The target is a DUF4440 domain-containing protein from Nostocales. Its site combines hydrophobic side chains on strands and loops with arginines that offer charge and hydrogen bonds. The binder is a nanobody. All structures and binding outcomes here are predicted, not measured.

Target sequence: MDNQLYTDQVKTMIAINDPAVVAEVTALYLKYEEALINNNLEVMDSLFWDAPEVVRFGLAENLYGIEEIRNFRASRPNPKIEREISNLKVVAFGKDAATVTLEFCRTIGGVKLFGRQSQTWYRFSDGWKIVSAHVSLLPL

Starting nanobody: QLQLVESGGGLVQAGGSMRLSCAASGSISNYMVGWHRQAPGKQRELVAAILGDGTKYDDSVKGRFTISRDNTKNTVYLQMNSLKVEDTAVYYCARYELGPTSKEYWGQGTQVTVSS

Numbering is sequential along each chain, with no antibody scheme. Every change is made in the nanobody, and each variant is compared with its parent, the best design so far.

## Position 54

What does valine in place of Gly54 do in CDR2? Predicted affinity falls sharply. Glycine only grazes target Leu140, and the variant cannot be placed reliably, so there are no new contacts to explain the loss.

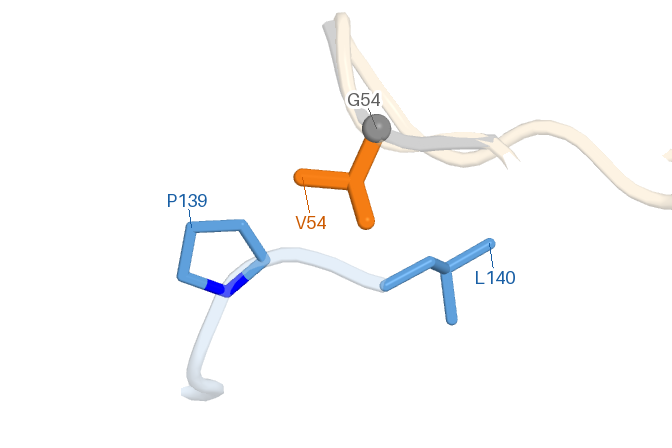
Valine in place of Gly54, overlaid on the parent's pose near target Pro139 and Leu140, with the old residue gray, the new orange and the target blue. Dashes in these pictures mark polar contacts in a single prediction; the text goes by what most predictions agree on, which may be fewer bonds.

## Positions 32, 55 and 100

How does valine in place of Met32 fare alongside leucine in place of Thr55 and glutamate in place of Pro100? The variant is a far poorer predicted binder. In the parent, CDR1's Met32 rests against target Ile108 and Val111, CDR2's Thr55 brushes target Leu140, and CDR3's Pro100 meets target Arg76. No dependable complex emerges, and no single change can be blamed.

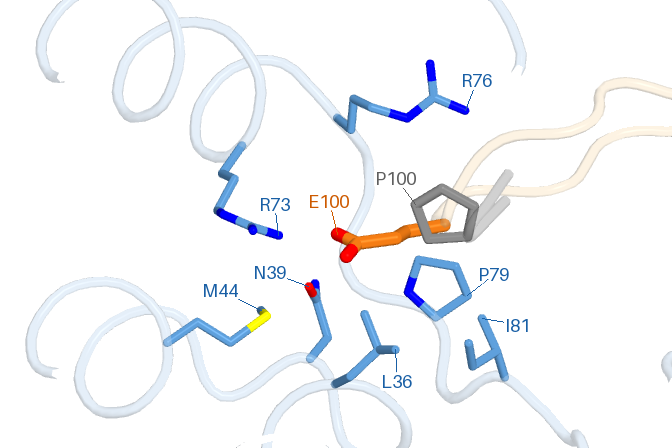
Glutamate in place of Pro100, overlaid on the parent's pose near target Leu36, Arg76 and Ile81.

## Position 101

What about proline in place of Thr101 in CDR3? Predicted binding is improved, and this variant becomes the parent. Threonine hydrogen-bonds to target Arg76 and touches target Pro77 and Pro79. Proline holds that arginine through a backbone hydrogen bond and reaches target Asn39, Asn78 and Ile81. Its ring may reseat the loop: binder Leu98 and Pro100 gain hydrophobic contacts, although Gly99 loses its bond to target Arg106.

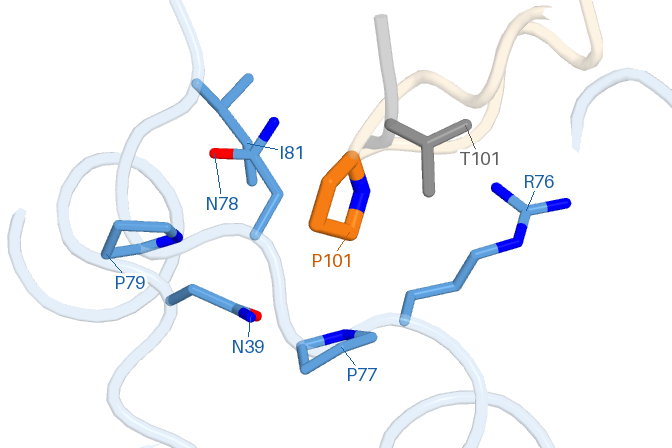
Proline in place of Thr101, with target Asn39, Arg76, Asn78 and Ile81.

## Positions 30, 32 and 97

What follows from lysine in place of Asn30, leucine in place of Met32 and aspartate in place of Glu97? Predicted binding is essentially unchanged, so the parent stays. The CDR1 lysine sits closer against target Ala60, leucine keeps methionine's partners, and the CDR3 aspartate preserves a salt bridge to target Arg76. Gains and losses elsewhere may cancel.

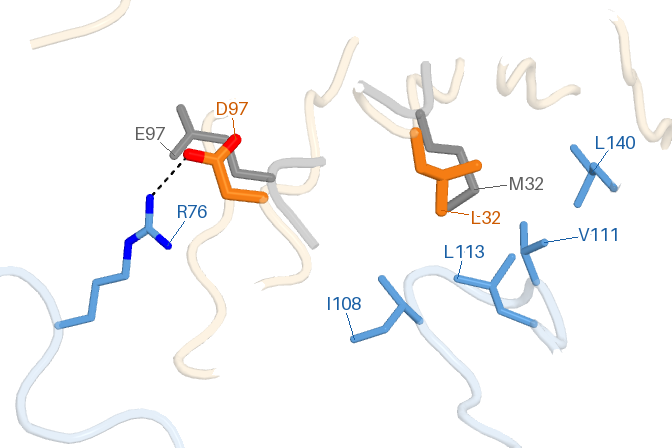
Leucine in place of Met32 and aspartate in place of Glu97, with target Arg76, Ile108 and Val111.

## Positions 32, 100 and 101

What happens with alanine in place of Met32, tryptophan in place of Pro100 and leucine in place of Pro101? The modelled interaction gets much weaker, with no reliable arrangement. Alanine may be too short for target Ile108 and Val111, and removing both prolines may unsettle the loop beside target Ile81. These effects cannot be separated.

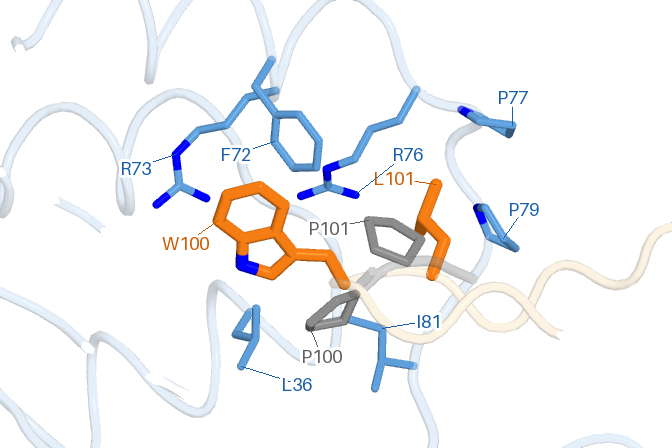
Tryptophan in place of Pro100 and leucine in place of Pro101, with target Leu36, Arg76 and Ile81.

## An acid at 103

How does glutamate in place of Lys103 affect CDR3? Predicted affinity falls. Lysine lies along target Arg76, whereas glutamate, despite its complementary charge, merely skims target Asn78. Binder Pro101 also loses its hydrogen bond to the arginine and some packing.

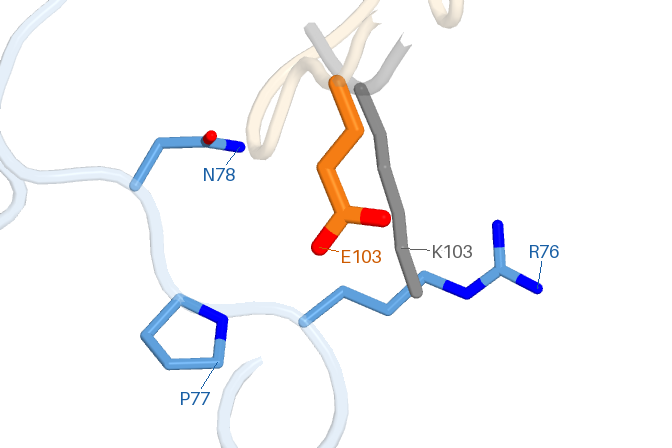
Glutamate in place of Lys103, with target Arg76, Pro77 and Asn78.

## A hydrophobic residue at 103

And isoleucine in place of Lys103? This is a better predicted binder and becomes the parent. Isoleucine stays against target Arg76, to which binder Glu97 gains a backbone hydrogen bond. The benefit plausibly comes from keeping the packing while removing a like charge.

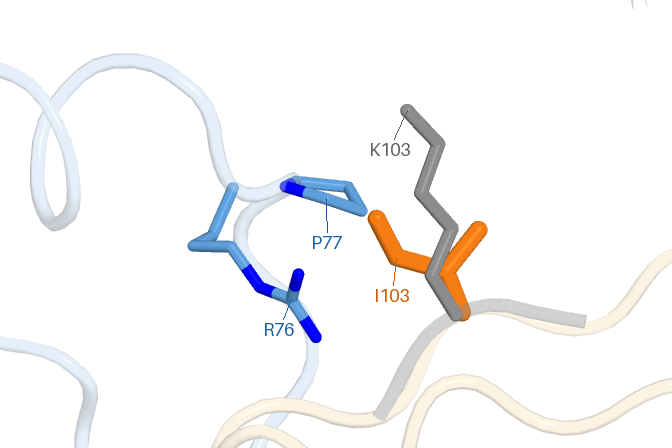
Isoleucine in place of Lys103, with target Arg76 and Pro77.

## Position 102

Does threonine in place of Ser102 matter in CDR3? Predicted affinity holds about level, and the change is not kept. Threonine retains the contact with target Ile108 and adds hydrogen bonds to target Arg106 and Asn78, so extra bonds alone do not guarantee a gain.

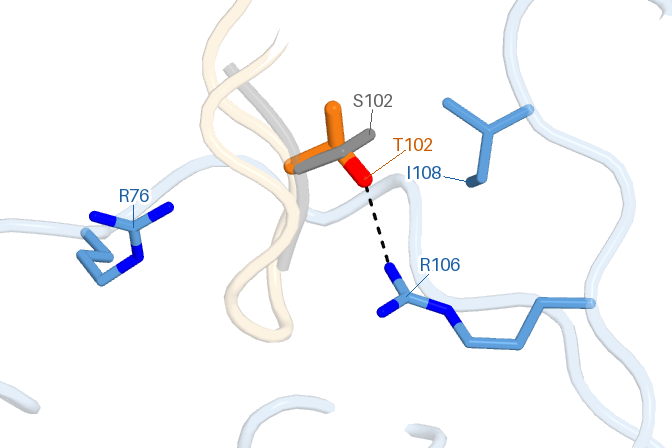
Threonine in place of Ser102, with target Arg76, Arg106 and Ile108.

## A ring at 97

What comes of histidine in place of Glu97? It is predicted to destabilize the complex greatly. The salt bridge and backbone hydrogen bond to target Arg76 give way to contact with target Phe72. A largely neutral ring apparently cannot replace the acid.

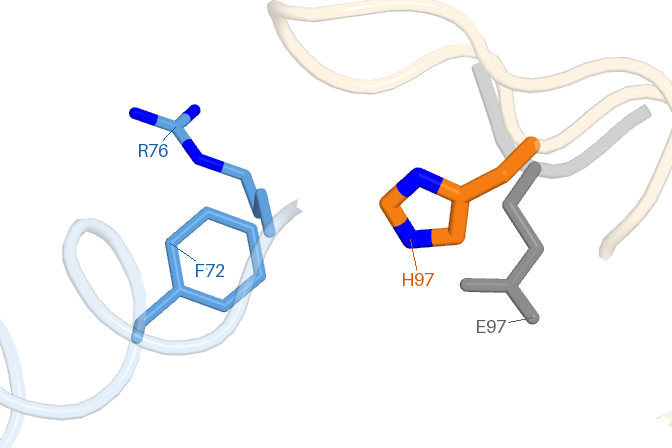
Histidine in place of Glu97, with target Phe72 and Arg76.

## A flexible chain at 97

How does methionine in place of Glu97 compare? Predicted binding is severely reduced. Methionine finds no lasting partner, and binder Ile103 also loses target Arg76. Given that aspartate is tolerated, this points to a need for negative charge.

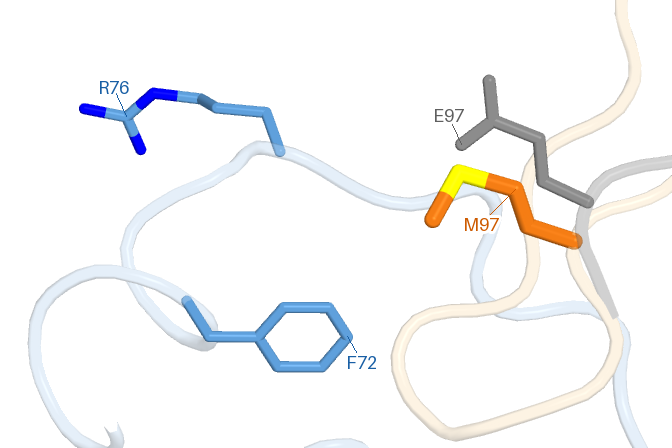
Methionine in place of Glu97, with target Phe72 and Arg76.

## Positions 30, 97 and 102

What results from combining lysine in place of Asn30, aspartate in place of Glu97 and threonine in place of Ser102? Predicted affinity rises, and all three pass into the new parent. Aspartate keeps both links to target Arg76, threonine adds a hydrogen bond to target Arg106, and lysine, like asparagine, only grazes target Ala60. Binder Leu98 regains contact with target Leu59. Each change has appeared in a neutral variant, so none earns the credit alone.

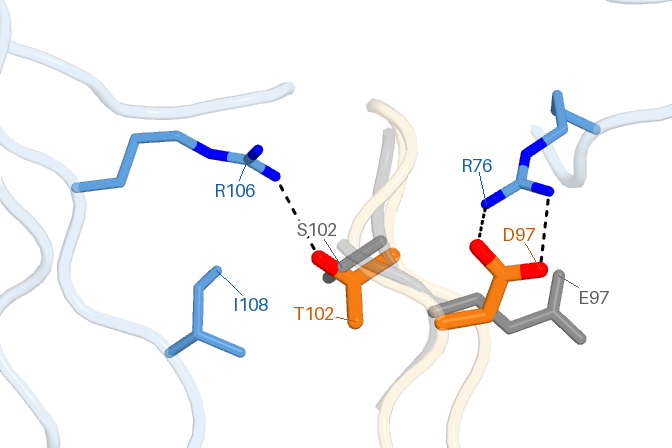
Threonine in place of Ser102 and aspartate in place of Glu97, with target Arg76, Arg106 and Ile108.

## A branched chain at 54

What does isoleucine in place of Gly54 do? The modelled interaction gets weaker. Isoleucine makes fuller contact with target Leu140, which does not explain the decline. Like valine, it branches next to the backbone and may strain the CDR2 turn.

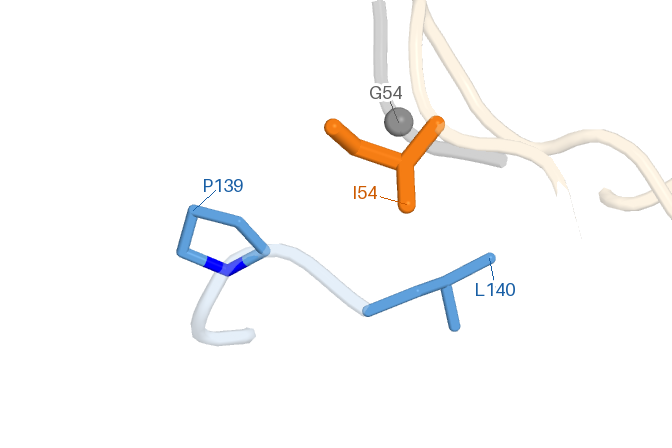
Isoleucine in place of Gly54, with target Pro139 and Leu140.

## Positions 30, 49 and 100

How do valine in place of Lys30, valine in place of Ala49 and threonine in place of Pro100 fare together? Predicted affinity falls steeply. Position 30 stays peripheral, CDR2's Val49 meets target Val111, and threonine keeps target Ile81 while adding target Leu36 and a bond to target Arg106. However, binder Met32 shifts from target Val111 to Leu113. That displacement or the loss of proline's rigidity could be responsible.

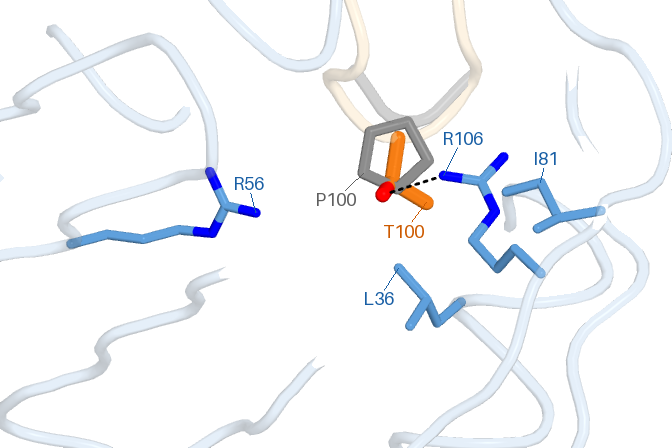
Threonine in place of Pro100, with target Leu36, Ile81 and Arg106.

## Position 98

What is the effect of isoleucine in place of Leu98 in CDR3? The variant is a poorer predicted binder. Both isomers touch target Leu59, Ile108 and Leu113 and make a backbone hydrogen bond to target Arg106. Binder Thr102 loses target Ile108, suggesting that the altered branching nudges the loop.

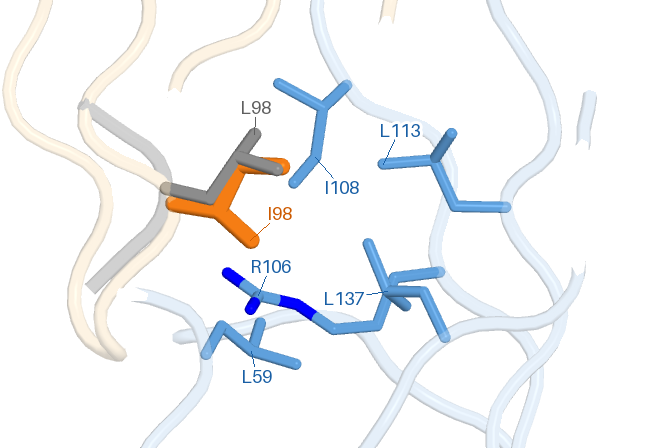
Isoleucine in place of Leu98, with target Leu59, Arg106, Ile108 and Leu113.

## A polar chain at 54

What about glutamine in place of Gly54? Predicted binding is about the same, and glycine stays. Glutamine settles against target Pro139 and Leu140 without evident benefit. There is room here, so the trouble with valine and isoleucine is more likely branching than size.

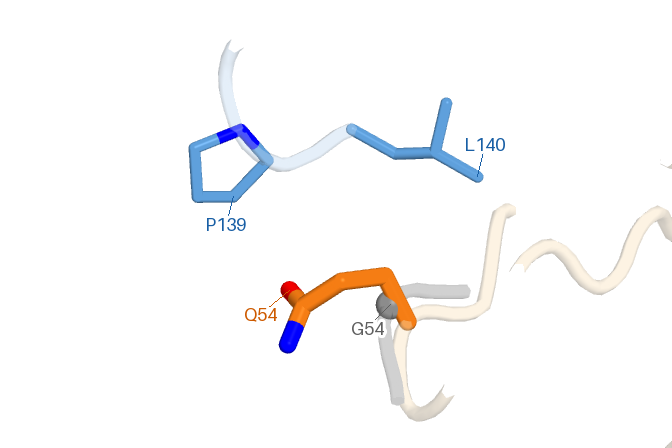
Glutamine in place of Gly54, with target Pro139 and Leu140.

## Position 49

How does tyrosine in place of Ala49 perform? It is predicted to destabilize the complex markedly. Tyrosine presses on target Val111 and Leu140, which alanine scarcely reaches, while the binder's framework His36 loses target Gly109. The bulky ring may wedge the surfaces apart.

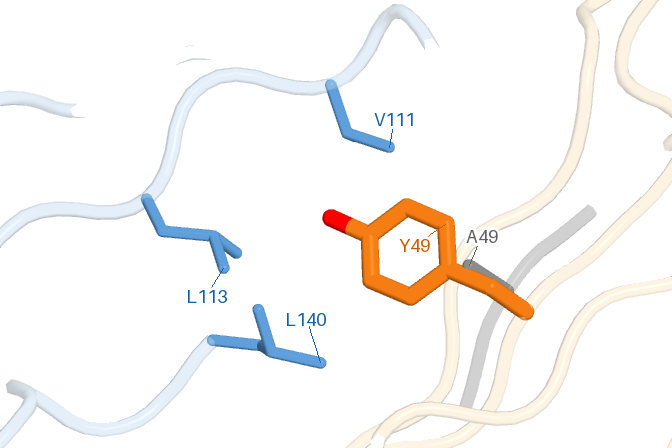
Tyrosine in place of Ala49, with target Val111, Leu113 and Leu140.

## Position 29

What does glutamate in place of Ser29 do in CDR1? Predicted affinity hardly moves, and the parent stays. Neither residue holds a consistent contact with the target.

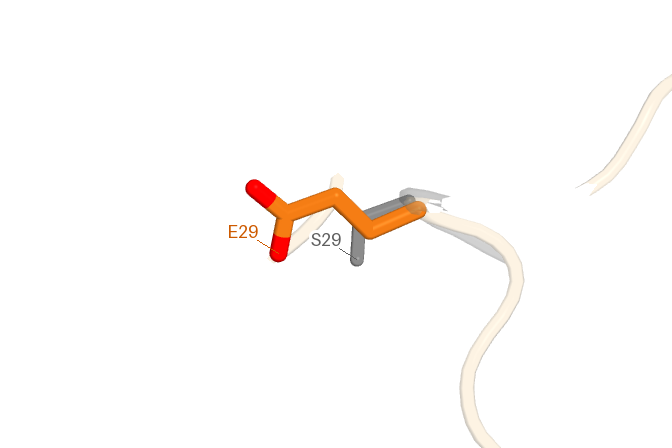
Glutamate in place of Ser29, with no target residue near enough to draw.

## What the predictions favor

The best design carries Lys30, Asp97, Pro101, Thr102 and Ile103. It is a far better predicted binder than the starting nanobody, with a confidently modelled interface.

Final sequence: QLQLVESGGGLVQAGGSMRLSCAASGSISKYMVGWHRQAPGKQRELVAAILGDGTKYDDSVKGRFTISRDNTKNTVYLQMNSLKVEDTAVYYCARYDLGPPTIEYWGQGTQVTVSS

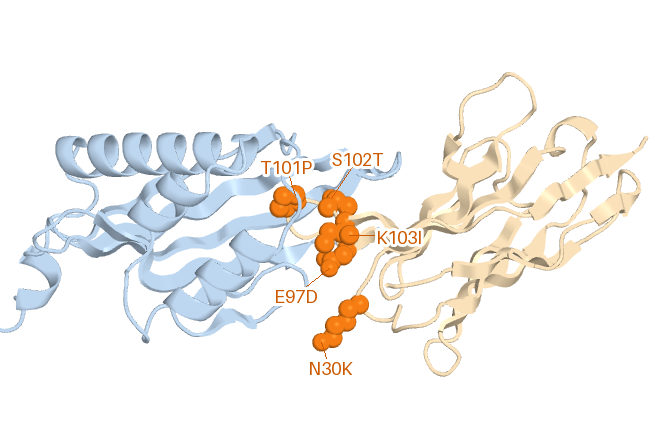
The final complex, with the target pale blue, the binder pale orange and side chains that differ from the start as orange spheres.

The predictions favor an interface carried by CDR3. Around target Arg76, they prefer an acid at binder position 97, proline at 101 and a hydrophobic side chain at 103. Binder Leu98 suits the patch of target Leu59, Ile108 and Leu113, while Thr102 offers a hydroxyl to target Arg106. Binder Met32, His36, Leu46 and Tyr96 add packing along the target's 108–111 stretch.

The predictions disfavor removing the acid at 97, putting glutamate at 103, branching next to the backbone at 54 or 98, and adding bulk at 49. Keeping Pro100 and a long hydrophobic residue at 32 also looks prudent, although that evidence comes only from combined changes.